Recognition of an MmcB family protein by a helical minibinder

The target is a DNA repair protein of the MmcB family. Its binding site combines the face of a helix with neighbouring strands and loops, and the binder is a helical miniprotein of 91 residues. No experiments are involved: all structures and binding outcomes here are computed predictions.

Target sequence: MTRPEITVKLSAMIEKKINPHNDPRIYWAKEVTFDYSTDHAVRVDYMRFVPVNNSVSGIEKSDCYCYEVKSSVEDFRSGHGLNFIGDYNYLVMPTDVCAAVSLEIPHYVGIYVPEANDLTCIKKAKRRNRTRPVSEILLMMFRSANRDYRKAVKQLEEMKKND

Starting binder sequence: GEEDVTEDDRDLIDQLLAVVDKMAVNPTDELDAEMSSLVVQILRSEAGGELLIKKLQEMAGKKKVSRAKLRAILMALDKIHEEKARQRAAQ

Folding the sequences together gives this model.
Amino acid sequence: MTRPEITVKLSAMIEKKINPHNDPRIYWAKEVTFDYSTDHAVRVDYMRFVPVNNSVSGIEKSDCYCYEVKSSVEDFRSGHGLNFIGDYNYLVMPTDVCAAVSLEIPHYVGIYVPEANDLTCIKKAKRRNRTRPVSEILLMMFRSANRDYRKAVKQLEEMKKND
Amino acid sequence: GEEDVTEDDRDLIDQLLAVVDKMAVNPTDELDAEMSSLVVQILRSEAGGELLIKKLQEMAGKKKVSRAKLRAILMALDKIHEEKARQRAAQ
Repeated sequence: MTRPEITVKLSAMIEKKINPHNDPRIYWAKEVTFDYSTDHAVRVDYMRFVPVNNSVSGIEKSDCYCYEVKSSVEDFRSGHGLNFIGDYNYLVMPTDVCAAVSLEIPHYVGIYVPEANDLTCIKKAKRRNRTRPVSEILLMMFRSANRDYRKAVKQLEEMKKND
Repeated sequence: GEEDVTEDDRDLIDQLLAVVDKMAVNPTDELDAEMSSLVVQILRSEAGGELLIKKLQEMAGKKKVSRAKLRAILMALDKIHEEKARQRAAQ
């Protein structure tokens, strides 16, 4: 299986795992970017935001989950996406990749590995304070969701033209 | 160095590796406590701790390492990290 094929499979598994019960209070976005147009731009593969409630205080106390796919040892060692900005941070990687880099993974980072058609947590993330304010996190997640919405609308419009 | 590891420390390391194998089959609170106790004892020696990490990494690198075995190895590595942090804070 090629590196891109592994990434596609792991990404599909994450999307199933993020909100398996369709809870309307769980928000998520993919390919969320921070610090646009800088040498230090940060991209998170998947972000999940779970508000305590809809009050300002409830939103500010809410947990942010970050998930990063690493399909190979080389991908992991590139350092891309190893920013761990959330309250809970997870790596999602093949078992053999995890085994190869296990000593290099920060203590507080959790680990999911594929088992059959699902993800299994082999190390639970330890909560630590997120490194970005909740207002920034929500805006960047919204920008990514809006980007994906506009792309989907454009694709539907092109399909109608070709019909 | 590895030559500084005593026979008693090697025996403790062998015991911990056996606990990892047992945890992979059937995780229990008793095995978890045994693992923690062995880590504390082994990490009294810097050389012992280094050898233990090397052995755990070798175990993880074996062909067809199972998810259950890898989880047990990660539990041991986490306990090593926590004990090293505890020792550093006590200085």

The target helix presents C98, A99, S102 and L103 beside the strand residues I111 and I122, forming a largely nonpolar patch with E115, H107 and K126 around it. The starting binder meets this surface mainly with its fourth helix, while its third helix reaches L103. Below, residues numbered above 91 belong to the target and the rest to the binder. Each variant is made from, and compared with, the baseline, meaning the best design so far.

Swapped into the starting design, I53→F leaves predicted binding about the same. Isoleucine and phenylalanine both rest against target L103 from this third-helix position, so the larger ring finds no new partner. The baseline keeps I53.

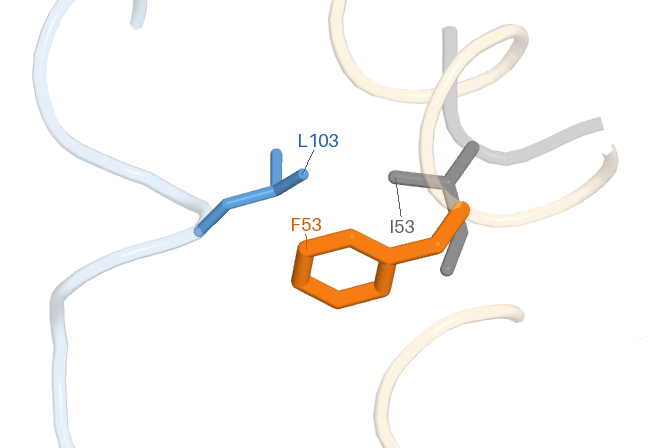
I53→F beside target L103, with the old side chain gray, the new one orange and target residues blue. Only one of the repeated predictions is pictured each time, with dashes for its possible hydrogen bonds; some don't hold up in repeat predictions, and the text doesn't count them.

With R67→W/L74→F/H81→N/E82→Y included, the binder is expected to fall far short of the baseline. These fourth-helix mutations remove two salt bridges, R67 to target E115 and E82 to K126, and alter the side chains facing I111, I122 and H107. The variant cannot be placed reliably on the target, so no single mutation can be blamed, and the set is dropped.

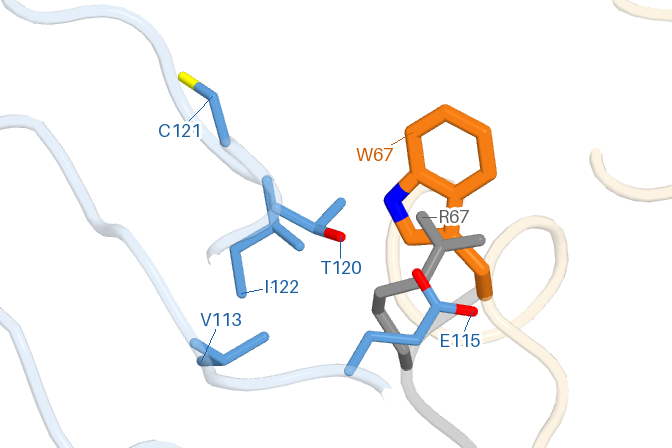
R67→W with target V113, E115, T120, C121 and I122.

For the binder carrying A60→L/R67→F/H81→F/E82→Y, modelled association is strongly disfavored relative to the baseline. A60, which only grazes target A99, grows larger, and aromatic rings replace the partners of E115, H107 and K126. No dependable binding geometry emerges. Hydrophobic bulk may be a poor substitute for charge pairing at the rim of the site, and the baseline stands.

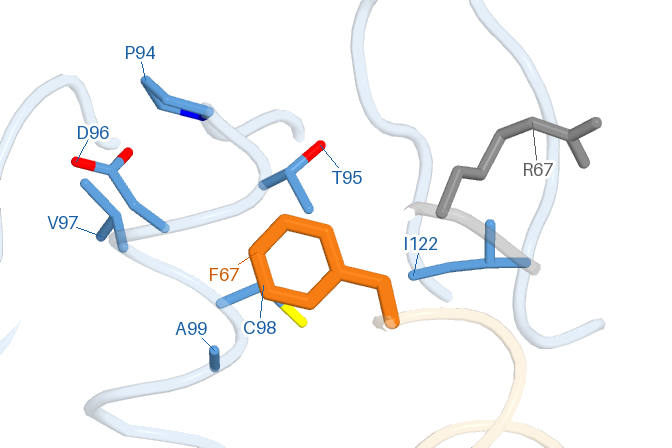
R67→F overlaid on the earlier design's pose, near target T95, C98, A99 and I122.

Predicted binding after Q57→F/L70→F/R71→F/L77→M is greatly reduced. In the baseline, Q57 and L77 flank target L103, L70 fits against C98, A99 and I122, and R71 lies along I122. Three new rings could overcrowd this region, although the variant yields no trustworthy complex in which to check. It is set aside.

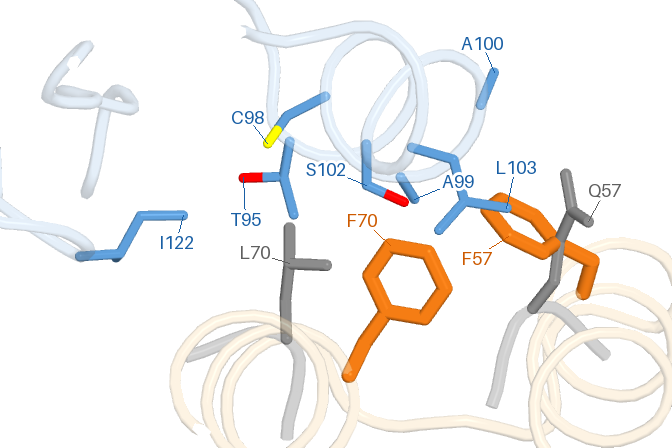
Q57→F and L70→F overlaid on the earlier design's pose, near target C98, A99, L103 and I122.

The variant with L74→F alone is predicted to bind the target better. Leucine reaches only target I111 and I122, whereas phenylalanine keeps both and adds C98, S102 and K123. The ring appears to fill the space between the target's helix and strands. Elsewhere, R67 gains a hydrogen bond to the P114 backbone and L70 loses contact with C98. F74 enters the baseline, showing that a useful mutation can lie hidden in an unfavorable combination.

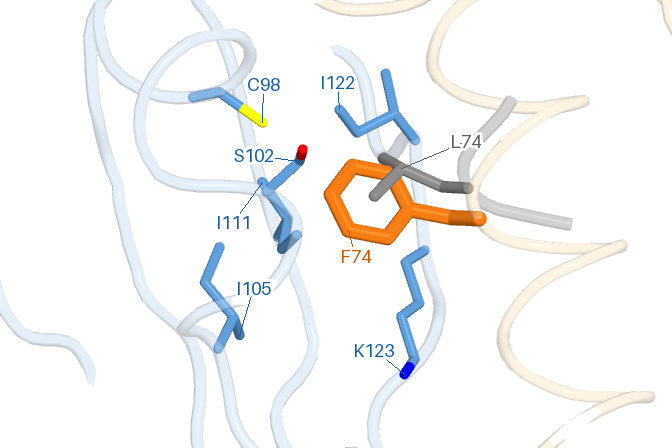
L74→F among target C98, S102, I111, I122 and K123.

The binder bearing I53→L is computed to hold the target better than this new baseline. Leucine only brushes target L103, so local packing does not explain the gain. R71 acquires a hydrogen bond to the C121 backbone while E82 loses its salt bridge to K126, which may reflect a small shift in how the binder sits. L53 is carried forward.

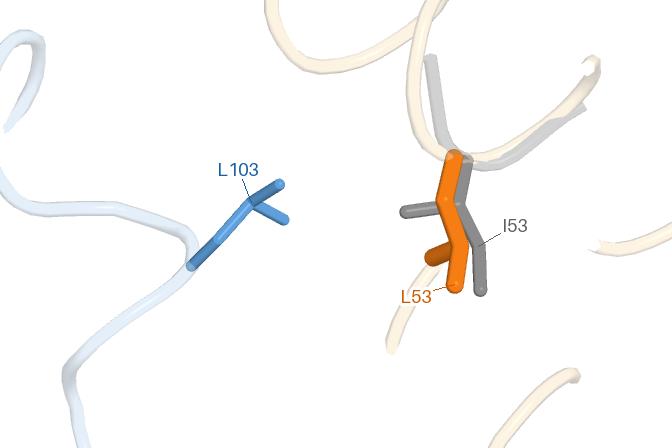
I53→L beside target L103.

Introduced into the baseline, L77→I impairs predicted binding. Both isomers contact target L103, and the E82 salt bridge to K126 even returns, so the contacts offer no clear cause. Isoleucine branches closer to the backbone and may suit this helical position less well. L77 stays.

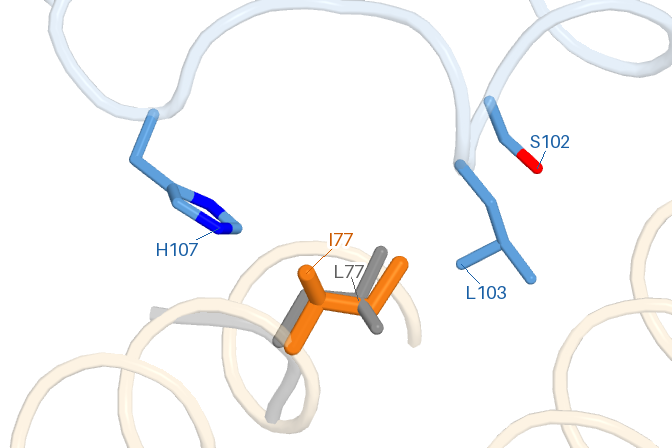
L77→I with target S102, L103 and H107.

With Q57→A/R67→N/D78→E/H81→F in place, the binder is expected to underperform the baseline by a wide margin. The mutations shorten a neighbour of target L103, remove the arginine spanning V113, P114, E115 and I122, lengthen the acid paired with K126, and replace a histidine now hydrogen-bonded to H107. No reliable docked arrangement is found, the individual effects cannot be separated, and none of the mutations is kept.

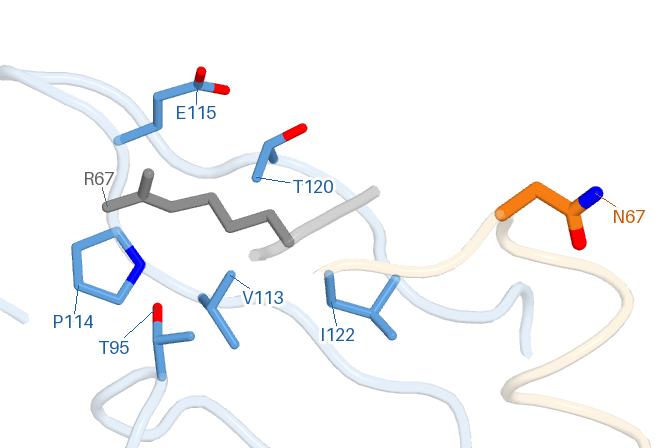
R67→N overlaid on the earlier design's pose, near target V113, P114, E115 and I122.

For the binder carrying D29→P/L43→Y/K64→P/A85→E, computed association is favored over the baseline. None of these positions touches the target steadily, before or after: 29 and 43 lie in the second helix, 64 in a loop and 85 in the fourth helix. However, binder V65 now meets target T95 and A99, and L70 regains C98. Proline restricts the backbone, so P64 may steady its neighbour V65, but no variant isolates that effect. All four mutations join the baseline.

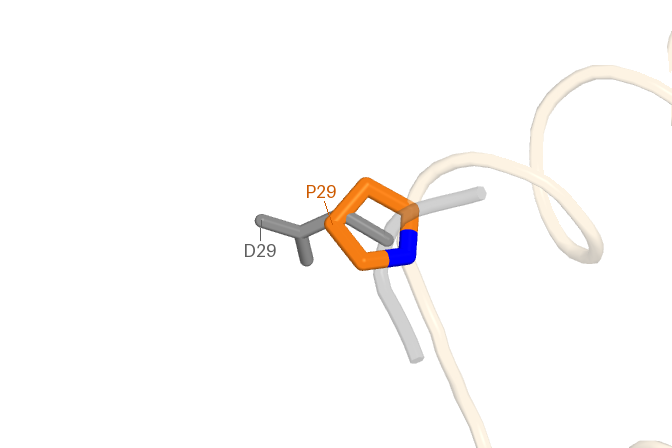
D29→P, with no target residue close enough to be drawn.

Modelled binding after L53→H/Q57→E/R71→M/F74→I is sharply reduced. H53 and E57 still touch target L103, though they make its surroundings more polar. M71 retains I122 but cannot supply the hydrogen bonds that arginine by now makes to both T120 and the C121 backbone. I74 keeps I122 and K123 while giving up C98, S102 and I111. The D78 salt bridge to K126 and the V65 contact with T95 also disappear. Several losses probably contribute, and the variant is discarded.

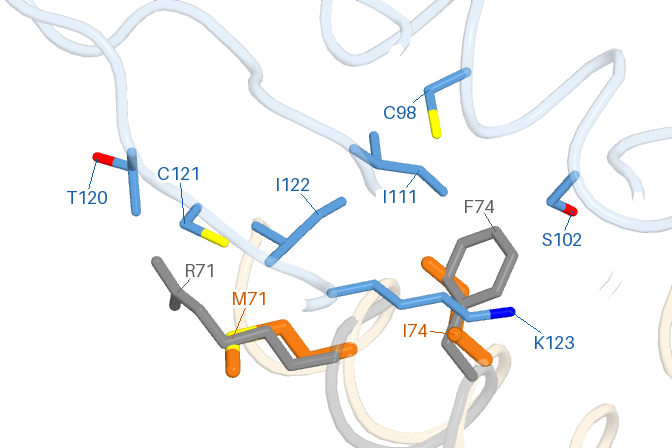
F74→I and R71→M with target C98, S102, I111, T120, C121, I122 and K123.

The L53→T/Q57→A/F74→Y/L77→A variant is predicted to bind the target worse. The three smaller side chains scarcely reach target L103, which their predecessors surround, and tyrosine preserves the contacts of F74 except C98. Uncovering a hydrophobic leucine is a plausible cost, as is bringing a hydroxyl into a largely nonpolar space. The baseline is unchanged.

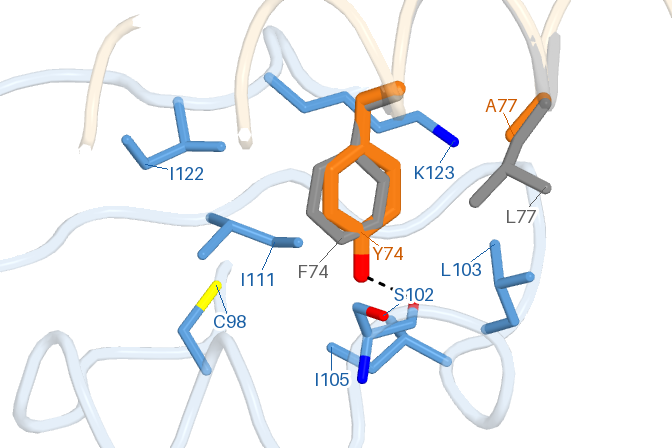
F74→Y and L77→A with target C98, S102, L103, I111, I122 and K123.

The binder bearing A60→G is expected to hold the target about as well as the baseline. Alanine in this third-helix position lightly touches target A99 and S102, and glycine skims only A99, while Q57 gains a hydrogen bond to the A100 backbone. The methyl group seems to contribute little, but with no clear gain A60 remains.

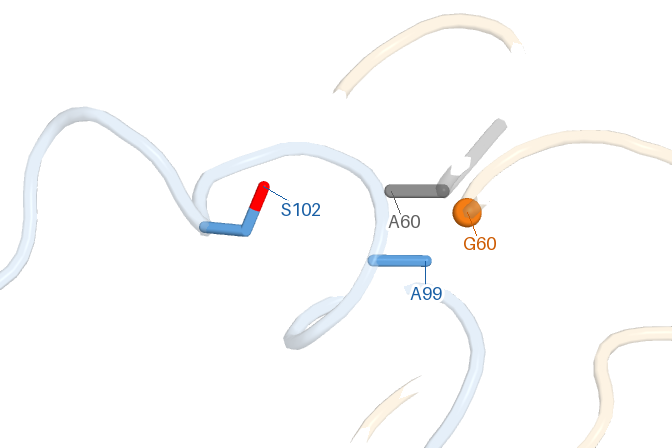
A60→G beside target A99 and S102.

Swapped into the baseline, R71→D severely impairs predicted binding. The short acid loses the hydrogen bonds to target T120 and the C121 backbone and hardly reaches I122. Neighbours change too: R67 picks up T120 but loses V113 and its bond to P114, and F74 loses K123. Arginine's length and hydrogen-bond donors both appear to matter along this strand, and R71 is retained.

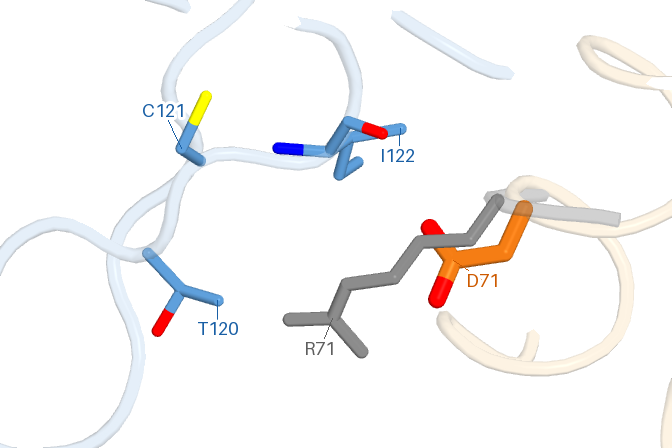
R71→D with target T120, C121 and I122.

With F74→D included, the binder is expected to trail far behind the baseline. The ring that bridges the target's helix and strands gives way to a small carboxylate, and no credible complex is obtained. The likely reasons are lost packing and the cost of stripping water from a charge beside I111 and I122. F74 stays.

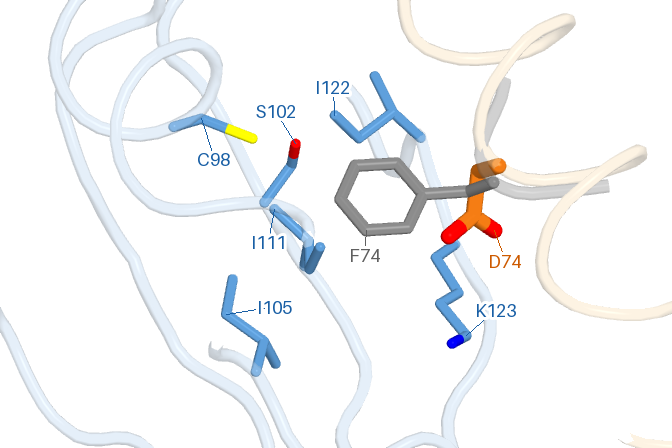
F74→D among target C98, S102, I111, I122 and K123.

For the binder carrying L70→Y, predicted association is strongly disfavored relative to the baseline. Leucine sits against target C98 and A99, whereas the tyrosine variant has no well-defined placement. Such small target residues let a helix approach closely, probably leaving too little room for a phenol ring. L70 is kept.

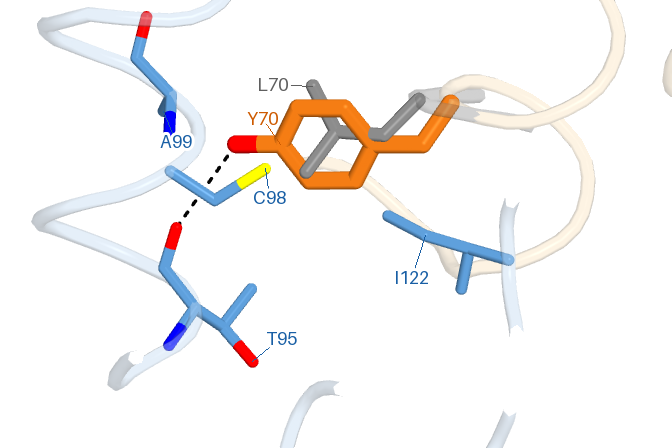
L70→Y with target T95, C98, A99 and I122.

Computed binding after A60→H is reduced. Histidine makes fuller contact than alanine with target A99 and S102 and hydrogen-bonds to S102, while L70 gains I122 and V65 loses T95. The larger side chain may disturb the nearby loop, though the contacts alone do not settle the cause. Added contacts need not mean a better design, and A60 is retained.

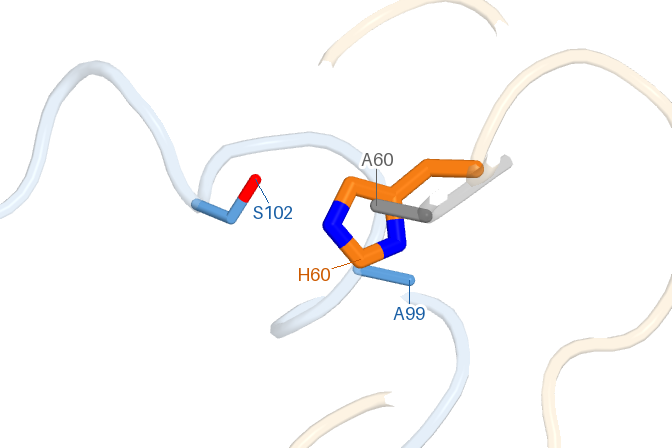
A60→H beside target A99 and S102.

The best design overall carries D29→P/L43→Y/I53→L/K64→P/L74→F/A85→E. It is predicted to bind far better than the starting design, and its interface is modelled with confidence.

Final binder sequence: GEEDVTEDDRDLIDQLLAVVDKMAVNPTPELDAEMSSLVVQIYRSEAGGELLLKKLQEMAGKKPVSRAKLRAIFMALDKIHEEKERQRAAQ

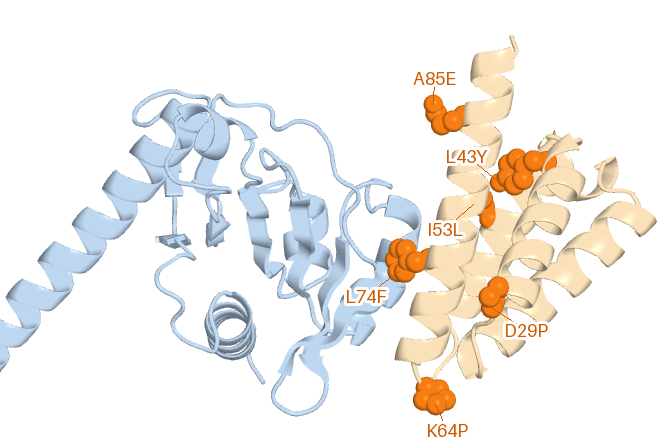
The final complex, with the target pale blue, the binder pale orange and side chains that differ from the start as orange spheres.

The predictions favor a binder whose fourth helix lays a closely fitted hydrophobic face on this target. Position 74 is best served by phenylalanine, reaching from target C98 and S102 across to I111, I122 and K123. Leucine is preferred at 70, against C98 and A99, and at 53 and 77, which join Q57 around L103. Position 71 favors arginine, a long hydrogen-bond donor for T120 and the C121 backbone. The rim is completed by V65 on T95 and A99, R67 along V113 to E115, D78 paired with K123 and K126, and H81 bonded to H107, although none of these four is varied alone. The predictions disfavor aspartate at 71 or 74, tyrosine at 70, histidine at 60 and isoleucine at 77, as well as combinations that trim the side chains around L103 or put several new aromatic rings into the interface at once.